The target is a DUF4123 domain-containing protein from Stenotrophomonas, possibly just one domain of it: MEYAIVDAAASPQIANVLGGYATSGIAWPLFEHQPEASSADVGPWLIQLNGDGWVRRWLLNLEARPGRVCWVTSDEPVGAVIEHLQARLEVRLSDGGLALFRFWDGRALYRVWTVMTREQKRAFMAPFLRWSVWLQGQQWQLDRDVVEKS

The starting design is a 91-residue minibinder: MKTKEEKLYILKQLYFAFAFGIRGKYSKEQYKLLHELQDEFEEILNKSKDEDEAVEIYIDDLLEIFKIIEKELGYDFKTTKDISNKKWKFK

Modelled complex:
């Protein structure tokens, strides 16, 4: 199944469109049931691509601005994808402090990837076959098979 | 006067400061501010040939972004040290 992760922070119109797709049962706010829940309309959302050309066209327009869209594929049920993404929001530091990982911004994910251990990379990619981001005029792509071989 | 090495350190701290936040403490206005600061930071990088040019030309702008993140968003740059040293884990 193909999905996108969309950052709603860029404009109120993005949150409004995602809310409409949530009513249709194909979009989910990732801050739901999280400490950040009151800010879901400026946070990350998962949206499912069902071969609908309207959703893909809208997302491609958003992707013209960096950091707005990530593309992911998974064979897991959507509930498991959501649960995994929500679990990846939290990072535990050496002093026991908790941080919010903004993995949904591909620029951030790109930089943090360089300082992840093999175990961290595998944990992040576990349910995903592929994670793709448009960066600096090029597509950056993560494949689970490549991560598992490292 | 900061050395080039010190200026590059500030730049690299900003890479990780935009990747991590404080769980549950930001208002919607603070999320918008973070997004705006990140756009400003990325514009500096896009205008620059490389990191050396970014810090040579834009160090005062980068320091202002750093200051705003620390002060207005309450960001503790200890987080970026743990991240860059791989001293963190998923729950």
């Amino acid at each position: 199944m193909e999905y996108a992760i969309v950052d709603a922070a860029a404009s109120p119109q993005i949150a409004n469109v995602l809310g409409g797709y949530a009513t249709s049962g194909i979009a989910w706010p990732l801050f739901e049931h999280q400490p950040e829940a009151s800010s879901a309309d400026v946070g990350p959302w998962l949206i499912q691509l069902n071969g609908d050309g309207w959703v893909r066209r809208w997302l491609l327009n958003l992707e013209a601005r960096p950091g707005r869209v990530c593309w992911v594929t998974s064979d897991e049920p959507v509930g498991a994808v959501i649960e995994h993404l929500q679990a990846r929001l939290e990072v535990r530091l050496s002093d026991g402090g908790l941080a919010l990982f903004r993995f949904w911004d591909g620029r951030a994910l790109y930089r943090v990837w360089t300082v992840m251990t093999r175990e961290q990379k595998r944990a992040f990619m576990a349910p995903f076959l592929r994670w793709s981001v448009w960066l600096q005029g090029q597509q950056w792509q993560l494949d689970r098979d490549v991560v598992e071989k490292s | 006067m900061k050395t080039k090495e010190e200026k590059l350190y500030i730049l690299k701290q900003l890479y990780f400061a935009f990747a991590f936040g404080i769980r549950g403490k930001y208002s919607k206005e603070q999320y918008k501010l973070l997004h705006e600061l990140q756009d400003e930071f990325e514009e500096i990088l896009n205008k620059s040939k490389d990191e050396d040019e970014a810090v040579e030309i834009y160090i005062d702008d980068l320091l202002e972004i750093f200051k705003i993140i620390e002060k207005e968003l309450g960001y503790d740059f200890k987080t970026t040290k743990d991240i860059s040293n791989k001293k963190w884990k998923f729950k």

The site combines a hydrophobic patch (target Val91, Phe101, Met116, Phe124), a basic cluster (Arg102, Arg107, Arg111) and an acidic loop (Glu36, Asp41). The structures and binding outcomes here are all predictions, with no experimental measurements behind them. Each candidate makes replacements in the baseline, the best binder so far.

## Candidate 1

His35→Asn with Trp88→Phe leaves predicted binding about level, so neither is kept. Asn35 largely gives up histidine's packing against target Ala9 and Ala10. In the binder's tail, Phe88 retains target Val91, Met116 and the backbone hydrogen bond to Gln120, suggesting that a smaller aromatic can serve.

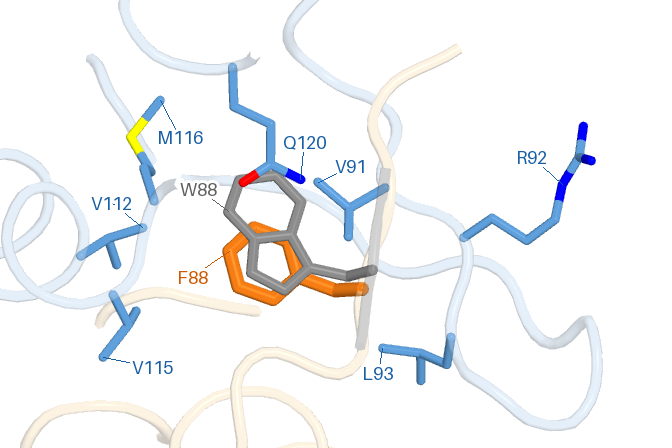
Trp88→Phe near target Val91, Met116 and Gln120, with the old side chain gray, the new one orange and target residues blue. The close-ups each come from a single predicted structure, whose polar contacts are dashed; the text follows the consensus of the predictions, so the two can differ.

## Candidate 2

Tyr31→Lys plus Phe90→Glu is predicted to destabilize the complex. Phe90 lay against the target's hydrophobic patch, whereas Glu90 only grazes target Gln120; a carboxylate probably suits that surface poorly. Lys31 hydrogen-bonds to target Ser39 but loses Val42 and Leu100, so either replacement could contribute.

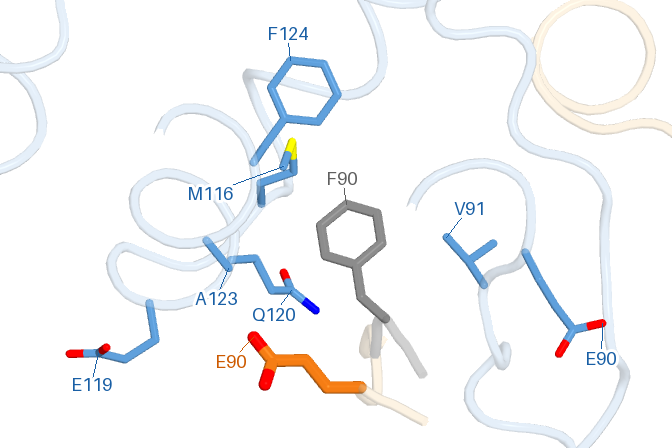
Phe90→Glu with target Val91, Met116, Gln120 and Phe124.

## Candidate 3

Lys28→His, Gln38→Tyr and Lys89→Trp roughly tie with the baseline, which stays. His28 swaps a salt bridge to target Asp41 for a hydrogen bond. Tyr38 hydrogen-bonds to target Arg111 instead of Arg102 and Asp105, while Trp89 preserves the backbone pairing with target Arg92. These look like even trades.

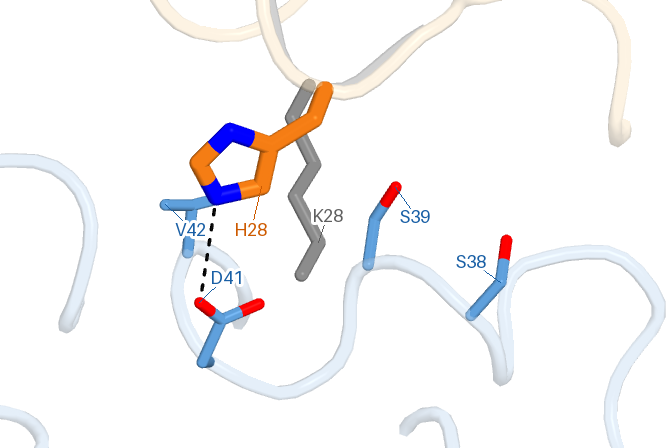
Lys28→His beside target Ser39, Asp41 and Val42.

## Candidate 4

Arg23→Lys, Lys32→Arg and Thr79→Ile come out ahead in the prediction, and all three enter the baseline. Arg32, on helix 2, rests more fully against target Val42. However, Lys23 keeps the salt bridge to target Glu36 while losing polar links to Glu90 and Gln34, and Ile79 only brushes target Leu93 and Ala99. The contacts don't clearly explain the gain.

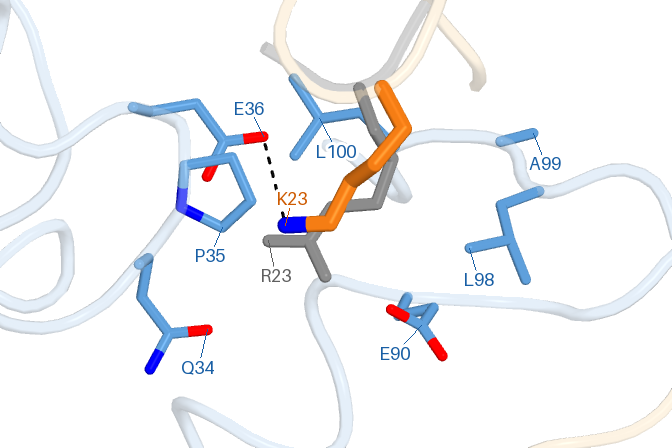
Arg23→Lys among target Gln34, Glu36 and Glu90.

## Candidate 5

With Phe16→Leu and Glu42→Ile, the design is less likely to bind, by the model. The smaller Leu16, on helix 1, hardly reaches target Val115, and Ile42 cannot form glutamate's salt bridge to target Arg111. Either loss could matter.

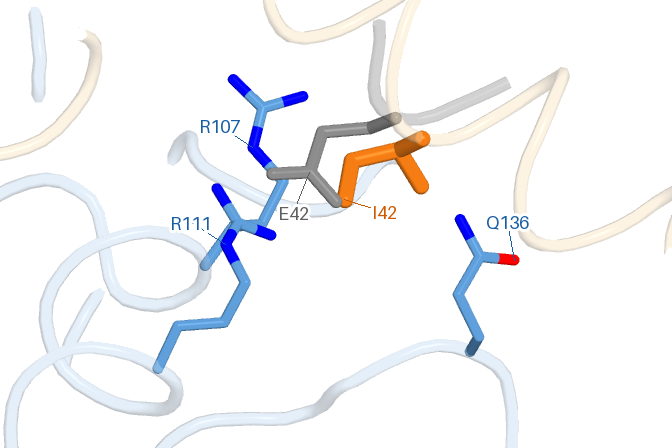
Glu42→Ile beside target Arg107 and Arg111.

## Candidate 6

Ile22→Glu, Lys23→Arg and His35→Asn make little predicted difference and are dropped. Binder position 22 had almost no target contact to lose. Arg23 regains target Gln34 and the Glu90 salt bridge, perhaps offsetting Asn35's loss of a hydrogen bond to target Asp7.

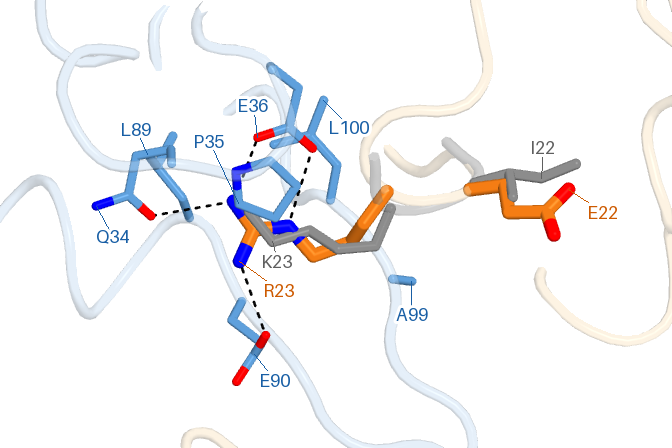
Lys23→Arg and Ile22→Glu with target Gln34, Glu36, Glu90 and Leu100.

## Candidate 7

Gly24→Leu and Phe90→Trp finish about even, leaving the baseline unchanged. Leu24 exchanges a backbone hydrogen bond to target Glu36 for nonpolar contact with Pro35, Leu98 and Leu100. Trp90 covers much the same patch as phenylalanine, so there appears to be room for a larger ring.

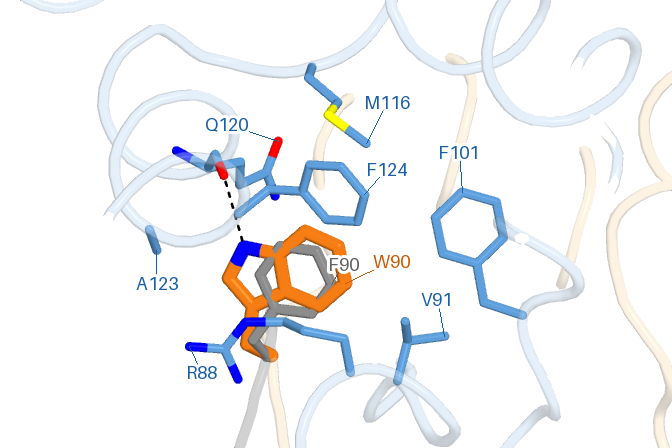
Phe90→Trp with target Phe101, Met116 and Phe124.

## Candidate 8

Phe18→Trp, Lys23→Arg and Lys28→Phe come out far behind in the prediction. Trp18 keeps the backbone hydrogen bond to target Arg102, and Arg23 has been tolerated before. Suspicion falls on Phe28, which loses target Ser39 and the Asp41 salt bridge, though its effect isn't isolated.

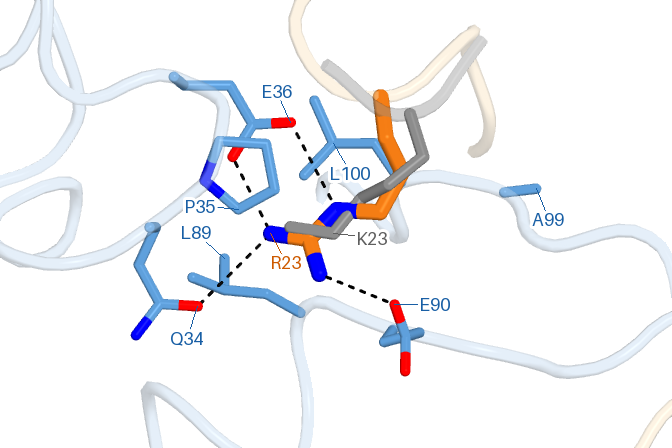
Lys23→Arg near target Gln34, Glu36 and Glu90.

## Candidate 9

Ala19→Leu, Lys28→Met and Phe90→Trp are predicted to destabilize the complex severely. Trp90 still occupies its patch, but binder position 28 again loses target Asp41. Leu19 adds contact with target Phe101 and Val112, yet the extra packing doesn't rescue the combination and might reflect crowding.

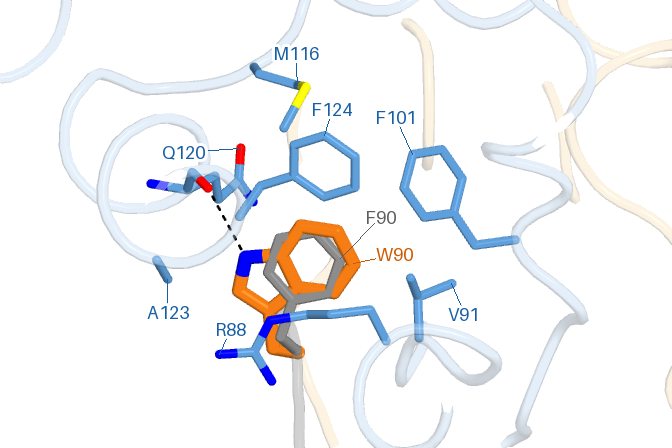
Phe90→Trp among target Val91, Phe101 and Gln120.

## Candidate 10

Gly21→Pro with Leu34→Ile is predicted to stabilize the complex, and both are carried forward. Pro21 retains the backbone hydrogen bond to target Leu100 and adds packing against Leu100 and Arg102. Its ring may also stiffen the binder loop, where Lys23 gains a backbone bond to target Leu98. Ile34 touches target Arg102 as leucine did, and its share of the gain is unknown.

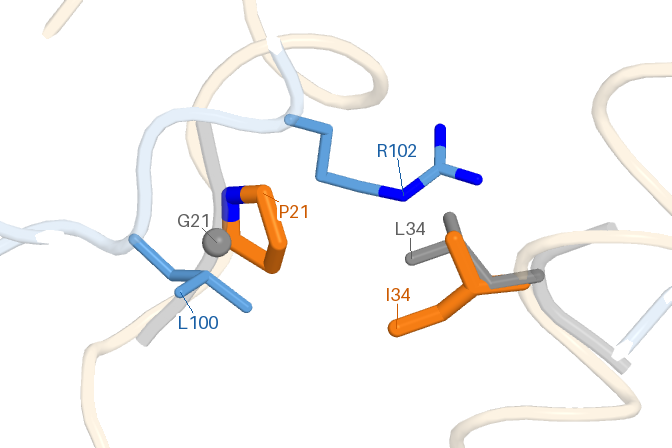
Gly21→Pro and Leu34→Ile beside target Leu100 and Arg102.

## Candidate 11

Arg32→Gln, Gln38→Glu and Phe90→Met fall behind the new baseline in the prediction. Gln32 still meets target Val42. Glu38 forms salt bridges with target Arg102 and Arg111 but sits near Asp105, which may repel it. Met90 loses target Arg88, Val91 and Ala123, apparently covering less than a ring does.

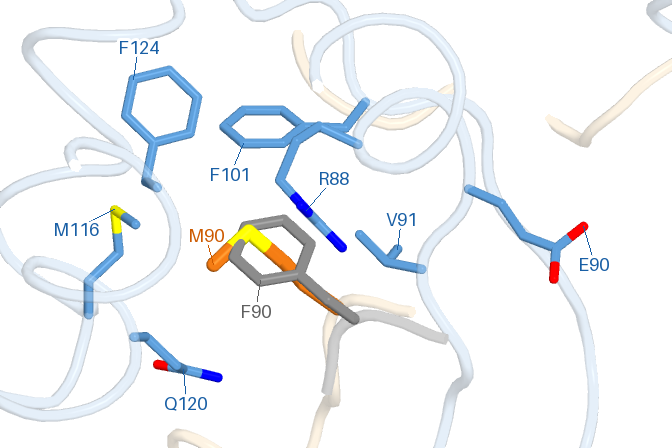
Phe90→Met with target Val91, Phe101 and Phe124.

## Candidate 12

Pro21→Asp and Lys89→His make binding less likely, by the model. Both keep their backbone bonds, and Asp21 even gains a salt bridge to target Arg102. The cost may lie nearby: binder Gln38 loses its hydrogen bond to that arginine, and binder Lys23 its pairing with target Leu98.

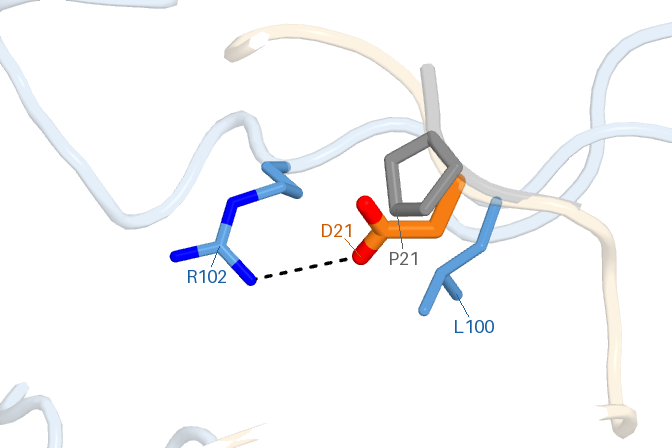
Pro21→Asp beside target Leu100 and Arg102.

## Candidate 13

Lys28→Leu, Asn46→Val and Trp88→Glu land far behind in the prediction. Each removes something: Leu28 the salt bridge to target Asp41, Val46 a hydrogen bond to target Gln136, and Glu88 all of tryptophan's packing against target Val91, Val112, Met116 and Gln120. The losses plausibly add up.

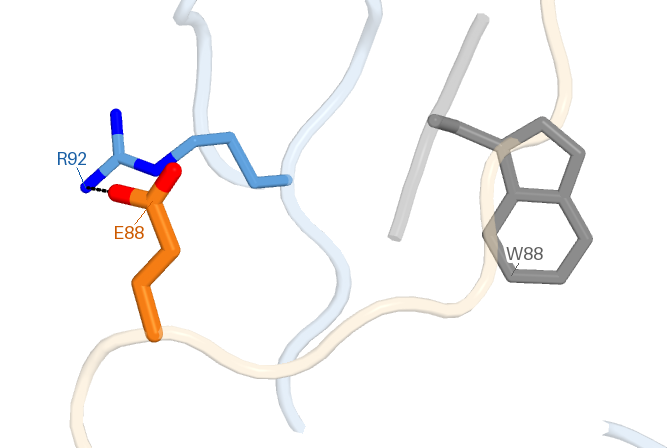
Trp88→Glu near target Arg92, with the old binder laid onto the new pose.

## Candidate 14

Pro21→Gly and Lys23→Arg give essentially the same predicted result, so the baseline holds. Gly21 loses proline's packing but keeps the backbone bond to target Leu100, while Arg23 adds a salt bridge to target Glu90. Proline therefore seems dispensable, at least alongside Arg23.

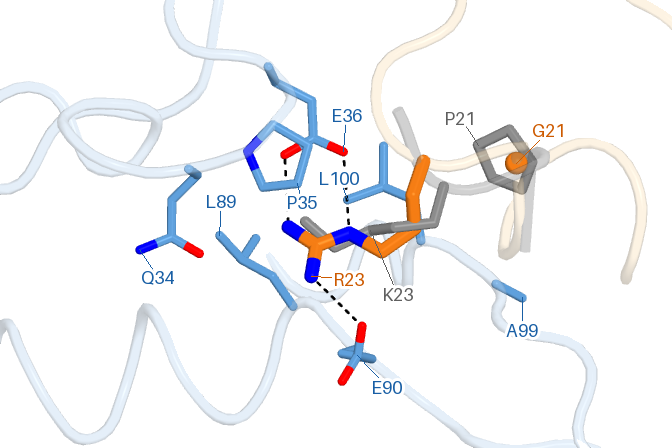
Lys23→Arg and Pro21→Gly with target Glu36, Glu90 and Leu100.

## Candidate 15

Tyr15→Arg together with Lys23→Arg is predicted to destabilize the complex. Arg23 makes its familiar polar contacts but lacks the backbone bond to target Leu98. Arg15 lies against target Arg111 as tyrosine did, so repulsion between positive charges is a reasonable suspect.

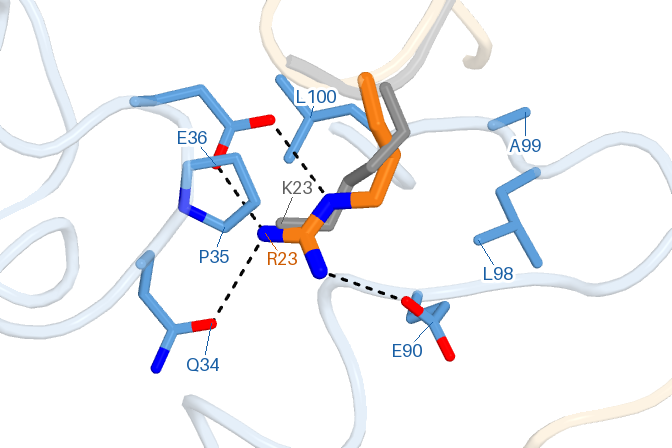
Lys23→Arg among target Glu36, Glu90 and Leu98.

## Candidate 16

The pair Phe18→Tyr and Asn46→Leu comes out behind in the prediction. Tyr18 preserves the backbone bond to target Arg102. Leu46 still touches target Gln136 but loses asparagine's hydrogen bond, which may explain the drop, although the new tyrosine hydroxyl could matter too.

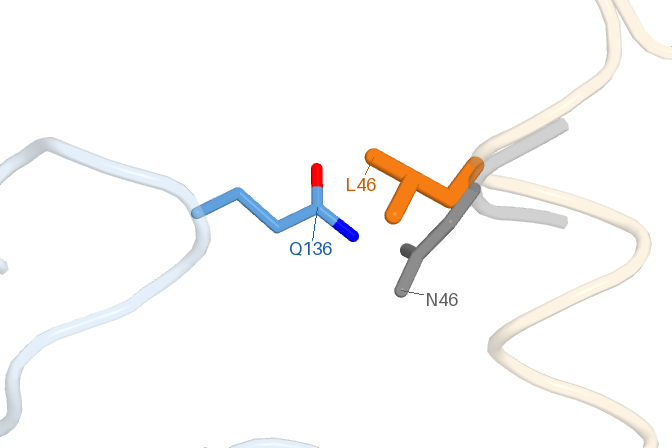
Asn46→Leu beside target Gln136.

## Candidate 17

A binder carrying Gly24→Ile, Arg32→Lys and Asp82→Leu is less likely to bind, by the model. Lys32 stays on target Val42, but Ile24 loses the bond to target Glu36 without making a lasting contact in return. Leu82, on helix 4, trades hydrogen bonds to target Ser94 for packing against Leu93 and Asp95, possibly a poor exchange.

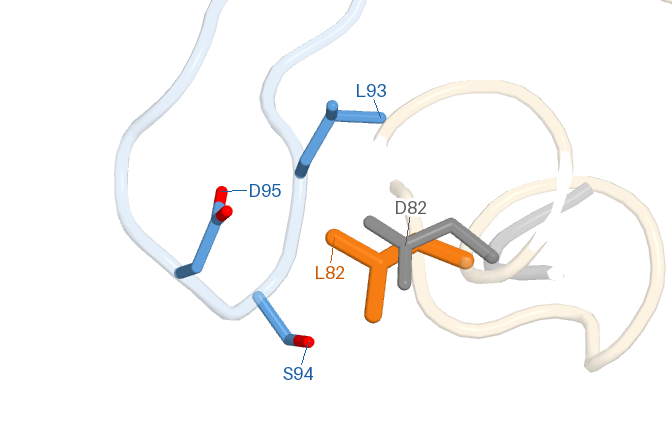
Asp82→Leu with target Leu93, Ser94 and Asp95.

## What the predictions favor

The best design is candidate 10, far ahead of the start in the prediction: MKTKEEKLYILKQLYFAFAFPIKGKYSKEQYRLIHELQDEFEEILNKSKDEDEAVEIYIDDLLEIFKIIEKELGYDFKITKDISNKKWKFK

It carries Gly21→Pro, Arg23→Lys, Lys32→Arg, Leu34→Ile and Thr79→Ile.

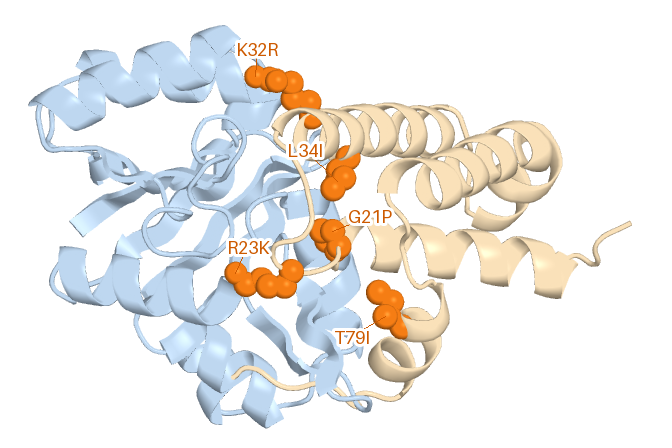
The final complex, with the target pale blue, the binder pale orange and side chains that differ from the start as orange spheres.

The predictions favor aromatics at binder positions 88 and 90, covering the hydrophobic patch alongside binder Phe20. Phenylalanine or tryptophan appears acceptable at either tail position. Position 28 seems to need a polar partner for target Asp41, such as lysine or histidine.

Binder residues 18, 19, 21 and 23 hold target Leu98, Leu100 and Arg102 through backbone hydrogen bonds, with proline or glycine at 21 and a positive side chain at 23. The favored designs also keep binder Glu42, Asn46 and Asp82 as polar partners for target Arg111, Gln136 and Ser94.

Because replacements always come in groups, these individual preferences are inferences. The patterns to avoid are a hydrophobic residue at binder position 28, glutamate at 88 or 90, a positive charge at 15, and nonpolar replacements at 42, 46 or 82.